# Fitting a minibinder to an ankyrin-repeat protein

The target is an ankyrin-repeat domain-containing protein, or one domain of it, from Bruchini seed beetles. Its binding site is a largely helical, hydrophobic surface near the C-terminus, with a few charged side chains.

Target sequence: MATFTPHTEKGRKELKETYFSAVNQGNLHLVTECLRRGQDPNSILDDSAALHIAAEKGDIGLGYILTADERTNVDIRMPSNRRTPLMLATQNERREFVQFLIKRGADSNCSAHNGYTALHIAVKIKCFGIVYDLVNSGANVRLFLTSFFQVFLTKIFS

Starting binder sequence: NEIEEELRRRAIKIEKLYRKILKLDDEKENASPSGKKKINPKIYKTILELIQEWFAYQKLEKKLQ

Predicted starting complex, target first:
Amino acid sequence: MATFTPHTEKGRKELKETYFSAVNQGNLHLVTECLRRGQDPNSILDDSAALHIAAEKGDIGLGYILTADERTNVDIRMPSNRRTPLMLATQNERREFVQFLIKRGADSNCSAHNGYTALHIAVKIKCFGIVYDLVNSGANVRLFLTSFFQVFLTKIFS
Amino acid sequence: NEIEEELRRRAIKIEKLYRKILKLDDEKENASPSGKKKINPKIYKTILELIQEWFAYQKLEKKLQ
């Protein structure tokens, strides 16, 4: 079937709406078609890019489709809190998706607005399998220690 | 009192574990890829112990407050 990249604002808006509807439904074929029609995979709707939604759900198929597109920013940030897909996958205990993102080159050292990295989140929720995965991926252990414990230790021992 | 003494013991252990992780992290920075494979499990295990002690400390401290 012939498809056209929209050239009007209305056409681009309709493509974006179709894209996010497909993302939310897990309709991988339709997501692929929207990307082929020029939909920007890094578009934000309601504080989230598609890769954030995939990470939150642990949807590996969607993750694969999105990260196969060279334009996709694996470390794309939510506008409200600067959280990355790796942080969302971690928060929602999607270990397979965490491993997937690491393989796709996700930066485990990105920090959100609150200064937290994915390692901070994994520790806070006591998801020690993800702690292991992040340490092996090169997560900054020193940064984690400093933000969690240095103030505590200074208070106790100084 | 016994709660305050236990808090002190846990704080000392937390500091020792914290410093052990710093030492392991320094060792890792200079290690070969095969050396990093040996060091990472030590870092992970020490992080696990530190977190367990820290949560135990927080829980016990709450009893005083």
């Amino acid at each position: 079937m012939a498809t056209f990249t929209p050239h009007t604002e209305k056409g681009r808006k309709e493509l974006k709406e179709t894209y996010f509807s497909a993302v939310n439904q897990g309709n991988l074929h339709l997501v692929t078609e929207c990307l082929r029609r020029g939909q920007d995979p890094n578009s934000i709707l309601d504080d989230s890019a598609a890769l954030h939604i995939a990470a939150e759900k642990g949807d590996i198929g969607l993750g694969y489709i999105l990260t196969a597109d060279e334009r996709t920013n694996v470390d794309i940030r939510m506008p409200s809190n600067r959280r990355t897909p790796l942080m969302l996958a971690t928060q929602n205990e999607r270990r397979e998706f965490v491993q997937f993102l690491i393989k796709r080159g996700a930066d485990s050292n990105c920090s959100a607005h609150n200064g937290y990295t994915a390692l901070h989140i994994a520790v806070k929720i006591k998801c020690f399998g993800i702690v292991y995965d992040l340490v092996n991926s090169g997560a900054n252990v020193r940064l984690f220690l400093t933000s969690f414990f240095q103030v505590f230790l200074t208070k106790i021992f100084s | 009192n016994e709660i305050e003494e236990e808090l002190r013991r846990r704080a000392i252990k937390i500091e020792k574990l914290y410093r052990k992780i710093l030492k392991l992290d320094d060792e890792k920075e200079n290690a070969s890829p095969s050396g990093k494979k040996k060091i990472n499990p030590k870092i992970y295990k020490t992080i696990l112990e530190l977190i367990q002690e820290w949560f135990a400390y927080q829980k016990l401290e709450k009893k005083l407050q």

The binder has 65 residues and meets the site with two helices, so every residue numbered above 65 is the target's. All structures and outcomes here come from computation, and none has been measured. Each mutant is made from, and compared with, the best design so far, called the incumbent.

## The hydrophobic face and its rim

L22A with K28F is likely a large setback. Binder Leu22 lies against target Arg142 and Leu145 and makes a backbone hydrogen bond to the arginine, while Lys28 only grazes Val135. The mutant cannot be placed reliably on the target, so its contacts offer no explanation.

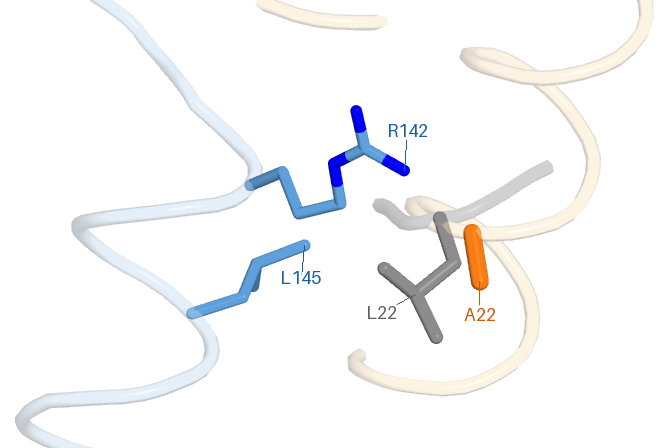
L22A beside target Arg142 and Leu145, with the old side chain gray, the new one orange and target residues blue. Dashes in these pictures mark polar contacts in a single prediction; some don't hold up in repeat predictions, and the text doesn't count them.

Carrying I47L, the modelled complex appears more stable than the incumbent. This helix 2 residue trades target Val141 for Phe144, suggesting that moving the branch point outward helps it reach the aromatic ring. Binder Glu61 also gains a salt bridge to Lys155, although helix 1 loses some contact with Phe157 and Leu145. Leu47 is carried forward.

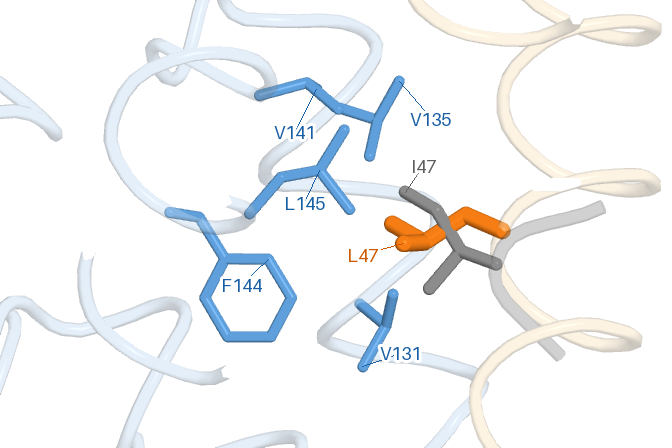
I47L among target Val131, Val135, Val141, Phe144 and Leu145.

The predicted outcome for Y18L with R19K is a loss against the incumbent. On helix 1, Leu18 keeps the tyrosine's contacts with target Leu145 and Leu153 and adds Phe149, while neither residue at 19 holds a steady contact. Touching more residues need not mean fitting them better.

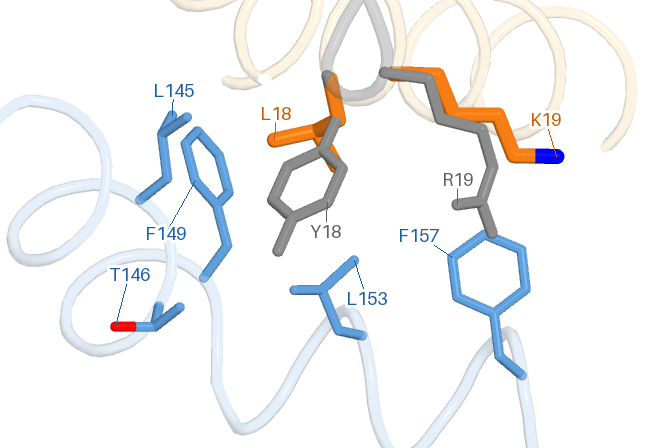
Y18L and R19K with target Leu145, Phe149, Leu153 and Phe157.

Should L22V and F55I be adopted, the target is expected to be held more weakly. Val22 keeps the backbone hydrogen bond to target Arg142 but no longer packs against it. Ile55, on helix 2, touches Lys126 as the phenylalanine does. Both side chains shrink and branch closer to the backbone, and either could be responsible.

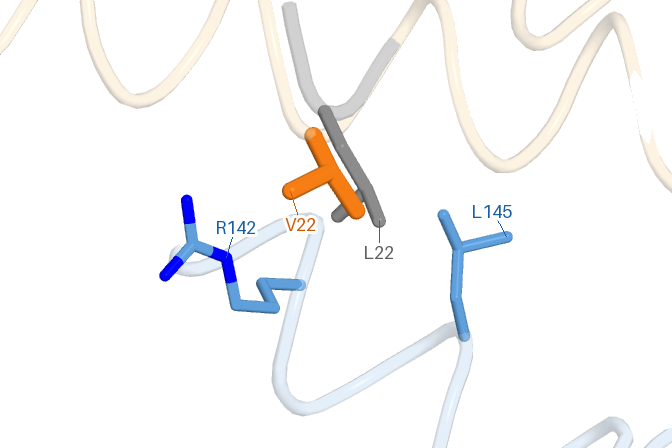
L22V beside target Arg142 and Leu145.

For the binder carrying Y57I and E61D, the computed association is disfavored relative to the incumbent. Both helix 2 positions keep their target partners, with Ile57 against Phe152 and Asp61 paired with Lys155. A lost aromatic ring or a shorter acid might matter, but the contacts do not settle it.

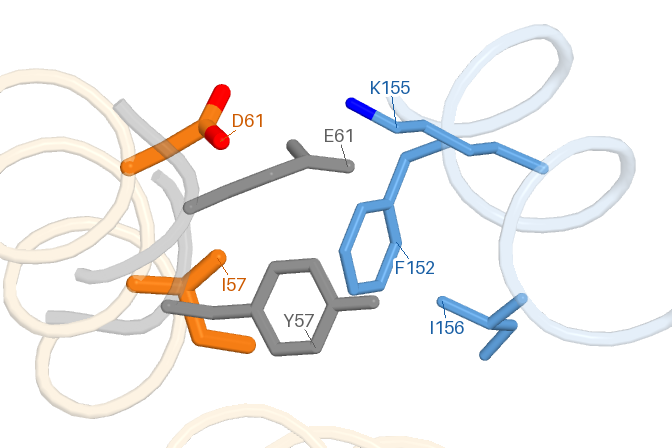
Y57I and E61D with target Phe152, Lys155 and Ile156.

Y18T is likely a setback. Binder Tyr18 rests against target Leu145 and Leu153, which the short, polar threonine hardly reaches. Leu22 regains contact with Leu145, apparently without compensating. This single mutation suggests that position 18 needs bulk to cover the hydrophobic patch.

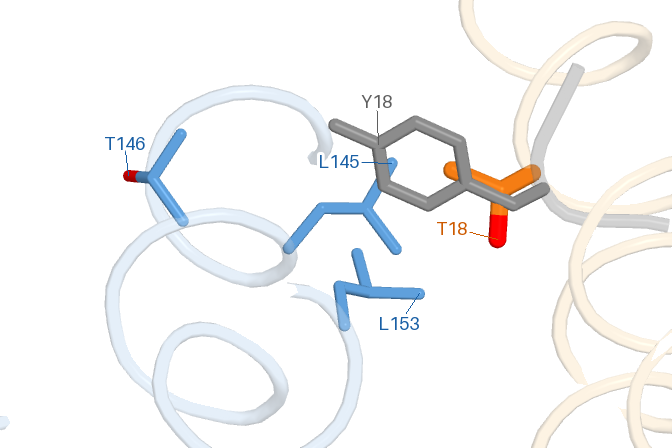
Y18T with target Leu145, Thr146 and Leu153.

With Y44L and W54L, the modelled complex appears less stable than the incumbent. On helix 2, Leu44 keeps target Val131 and Tyr132 and adds Val135, but has no hydroxyl to make the tyrosine's hydrogen bond to the Phe128 backbone. Leu54 retains Phe149 and Phe152 but gives up Phe148. Either loss could contribute.

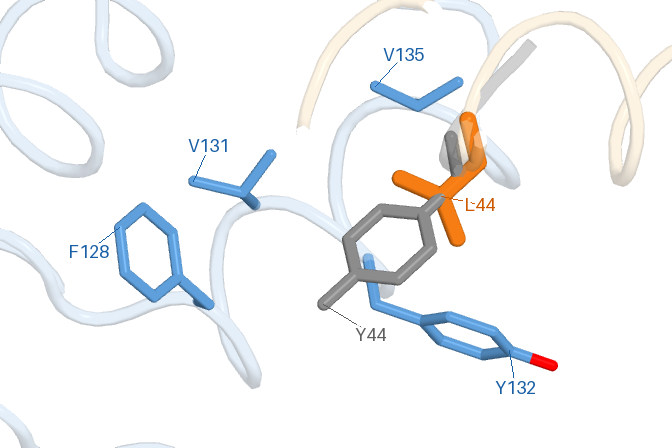
Y44L with target Phe128, Val131, Tyr132 and Val135.

Against the incumbent, the predicted result of E15D with L47I is a loss. Binder Asp15 still touches target Phe157, but Ile47 swings back from Phe144 to Val141, and the Glu61 salt bridge disappears. This is consistent with the earlier preference for leucine, though the aspartate may share the cost.

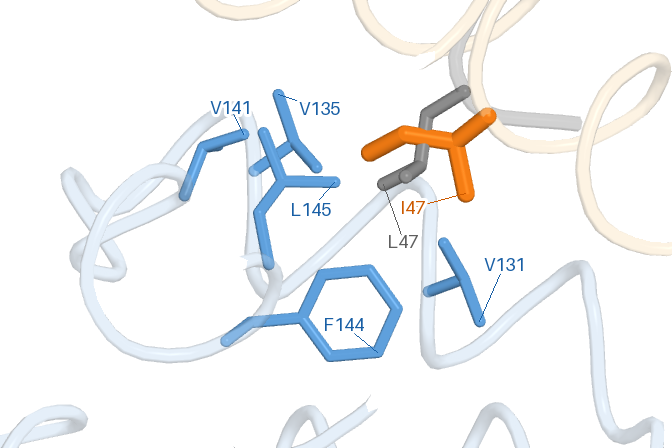
L47I among target Val131, Val135, Val141, Phe144 and Leu145.

Adopting L22A and E61R is expected to loosen the hold on the target. Ala22 preserves the backbone hydrogen bond to target Arg142 but loses the side-chain packing. Arg61 puts a positive charge beside Lys155 in place of a salt bridge, so repulsion plausibly contributes.

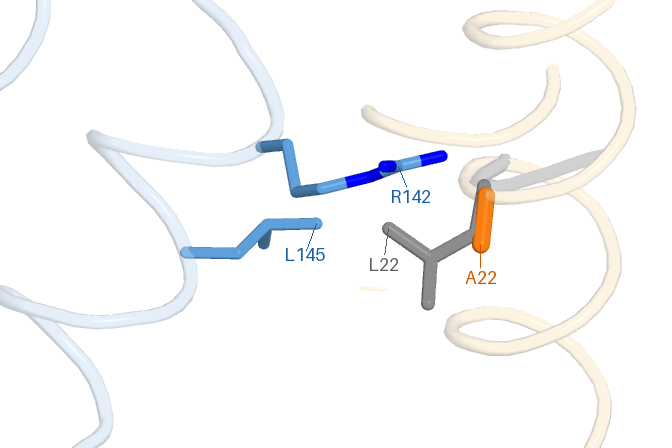
L22A beside target Arg142 and Leu145.

With D25S and L47V, the predicted association is strongly disfavored relative to the incumbent. Serine removes the charge that pairs binder Asp25 with target Arg142, and valine shortens the side chain that reaches Phe144. No dependable binding arrangement emerges, so the two effects cannot be separated.

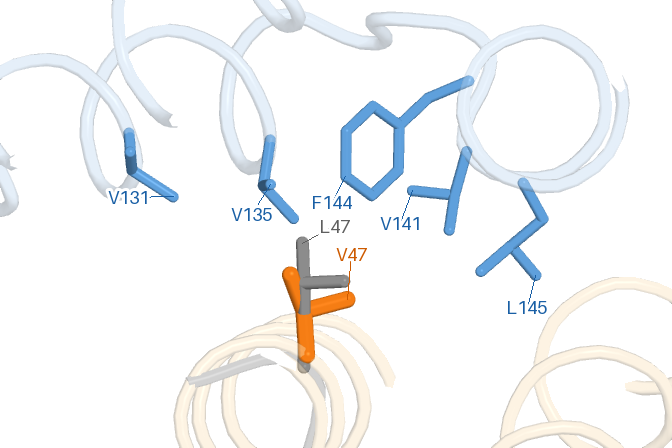
L47V among target Val131, Val135, Val141, Phe144 and Leu145.

## The aromatic contacts

L48Y with W54L is likely a wash. Binder Tyr48 takes over the leucine's contact with target Phe128, and Leu54 again loses Phe148, while helix 1 picks up contacts with Ile156 and Phe157. Trp54 thus seems replaceable in this setting, although the tyrosine could be masking a cost.

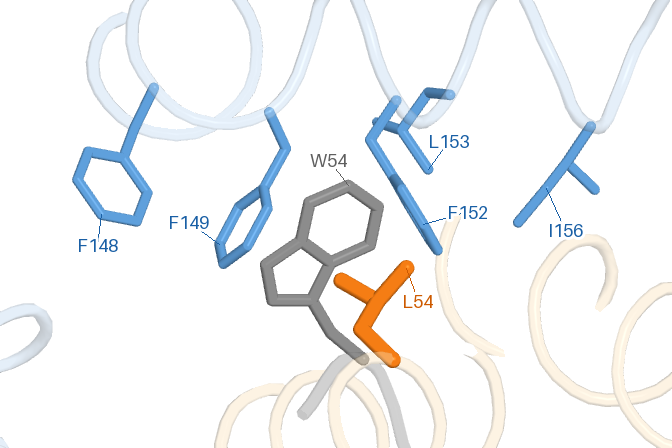
W54L with target Phe148, Phe149, Phe152, Leu153 and Ile156.

Carrying R19K alone, the modelled complex appears as stable as the incumbent. Neither basic side chain engages the target steadily. This points to Y18L as the source of the earlier paired loss, and suggests that leucine is a poor substitute for the ring at 18.

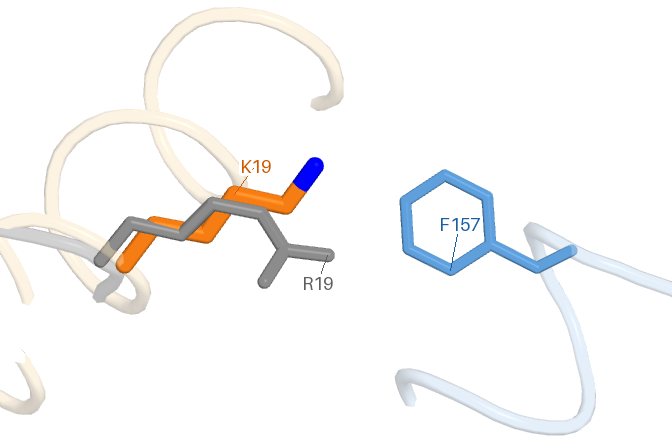
R19K with target Phe157.

The computed outcome for E15R with R19L is a wash. Binder Arg15 touches target Phe157 as the glutamate does, and Leu19 finds no steady partner. Ala11 and Ile12 regain Phe157, perhaps offsetting the loss of the Tyr44 hydrogen bond and the Glu61 salt bridge.

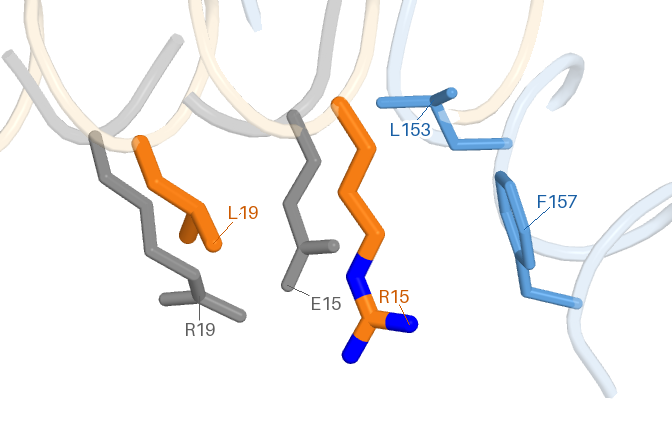
E15R and R19L with target Leu153 and Phe157.

Should E15K and L48V be adopted, the target is predicted to be held more tightly. Binder Lys15 lies along target Ile156 and Phe157 and hydrogen bonds to the Ile156 backbone, while the smaller Val48 keeps Phe128. Ile14, Tyr18 and Arg19 also gain contacts at the target's C-terminal end. Closer engagement there may explain the gain, though neither mutation is tested alone. Both enter the incumbent.

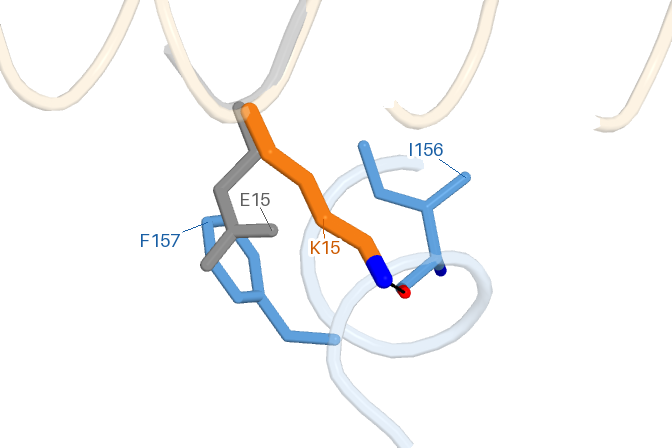
E15K with target Ile156 and Phe157.

## Around target Arg142 and along helix 2

For the binder carrying I14V and D25L, the modelled association is favored over the incumbent. Val14 keeps target Phe152 but releases Ile156. Leu25 exchanges a salt bridge for packing against Val141 and Arg142, whose side chain has a nonpolar stem that could suit leucine. Tyr18 gains Phe149, while the Lys15 hydrogen bond and some Phe157 contacts lapse. Both mutations are kept, with the credit undivided.

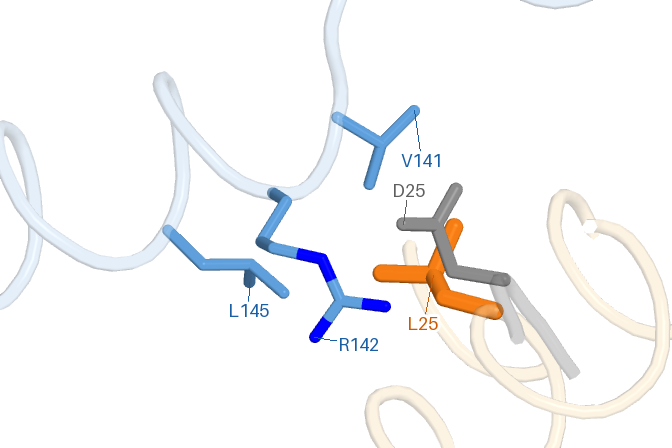
D25L with target Val141, Arg142 and Leu145.

Y18H with D26L is likely a setback. Binder His18, smaller and more polar than tyrosine, keeps target Leu145 and Leu153 but trades Phe149 for Phe157. Leu26 only brushes Arg142, losing the aspartate's salt bridge. That bridge may matter especially now that position 25 is uncharged, but either mutation could be costly.

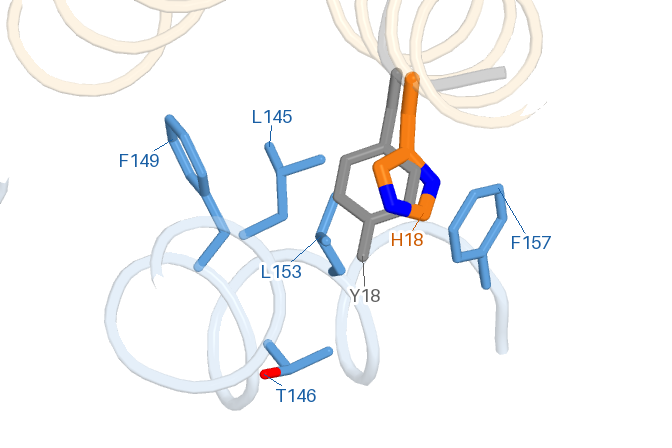
Y18H with target Leu145, Thr146, Phe149, Leu153 and Phe157.

With P41D and Q58K, the predicted complex appears more stable than the incumbent. Neither helix 2 position contacts the target steadily, before or after, but binder Asn40 gains a hydrogen bond to target Asn136. The effect may be indirect, perhaps through a change in how the start of the helix sits. Both mutations are carried forward.

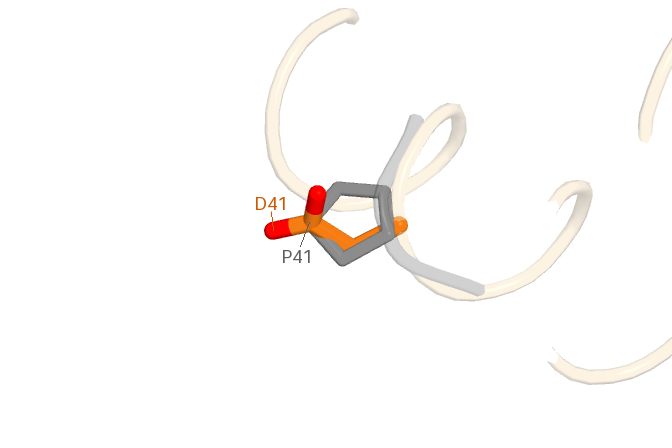
P41D, with no target residue near enough to be drawn.

Relative to the incumbent, the computed outcome for I51T is a wash. Threonine keeps the isoleucine's contacts with target Val123 and Phe128, possibly because it shares that residue's branched shape. Helix 1 also gains contacts with Leu153 and Phe157. The incumbent retains Ile51.

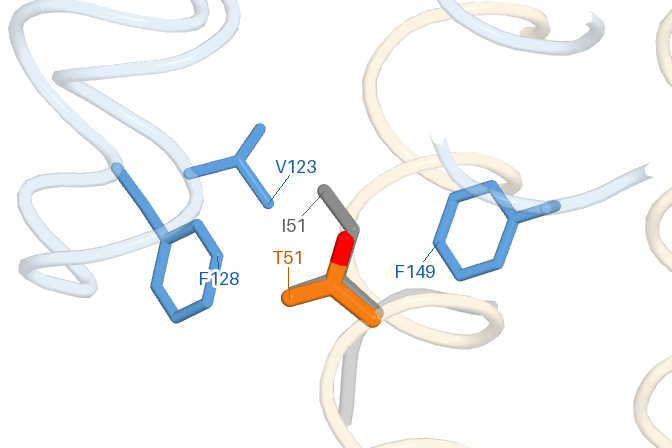
I51T with target Val123, Phe128 and Phe149.

## The whole interface

The best design carries I14V, E15K, D25L, P41D, I47L, L48V and Q58K. It is predicted to bind far better than the starting design, with a confidently modelled interface.

Final binder sequence: NEIEEELRRRAIKVKKLYRKILKLLDEKENASPSGKKKINDKIYKTLVELIQEWFAYKKLEKKLQ

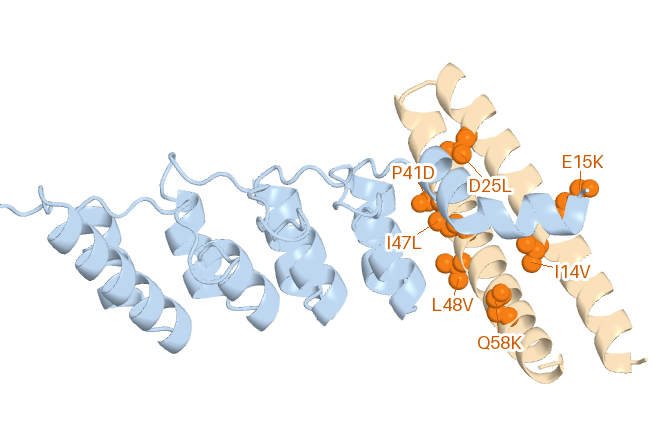
The final complex, with the target pale blue, the binder pale orange and side chains that differ from the start as orange spheres.

The predictions favor broad hydrophobic coverage of this target. The clearest preferences are tyrosine at binder position 18, spanning target Leu145, Phe149 and Leu153, and leucine at 47, reaching Phe144. Helix 2 extends that coverage with Tyr44 against Val131 and Tyr132, Val48 and Ile51 against Phe128, Trp54 across Phe148, Phe149 and Phe152, and Tyr57 against Phe152. Position 51 tolerates threonine, and 19 accepts lysine.

Around target Arg142, the favored arrangement mixes packing from binder Leu25 with salt bridges from Asp26 and Glu29. Lys15 covers Phe157, while hydrogen bonds from Asn40 to Asn136 and from Tyr44 to the Phe128 backbone add polar anchors.

The predictions argue against smaller side chains at binder position 18. On the less certain evidence of paired mutations, they also discourage isoleucine or valine at 47, shortening Leu22, removing the acid at 26, and placing a positive charge at 61 beside target Lys155.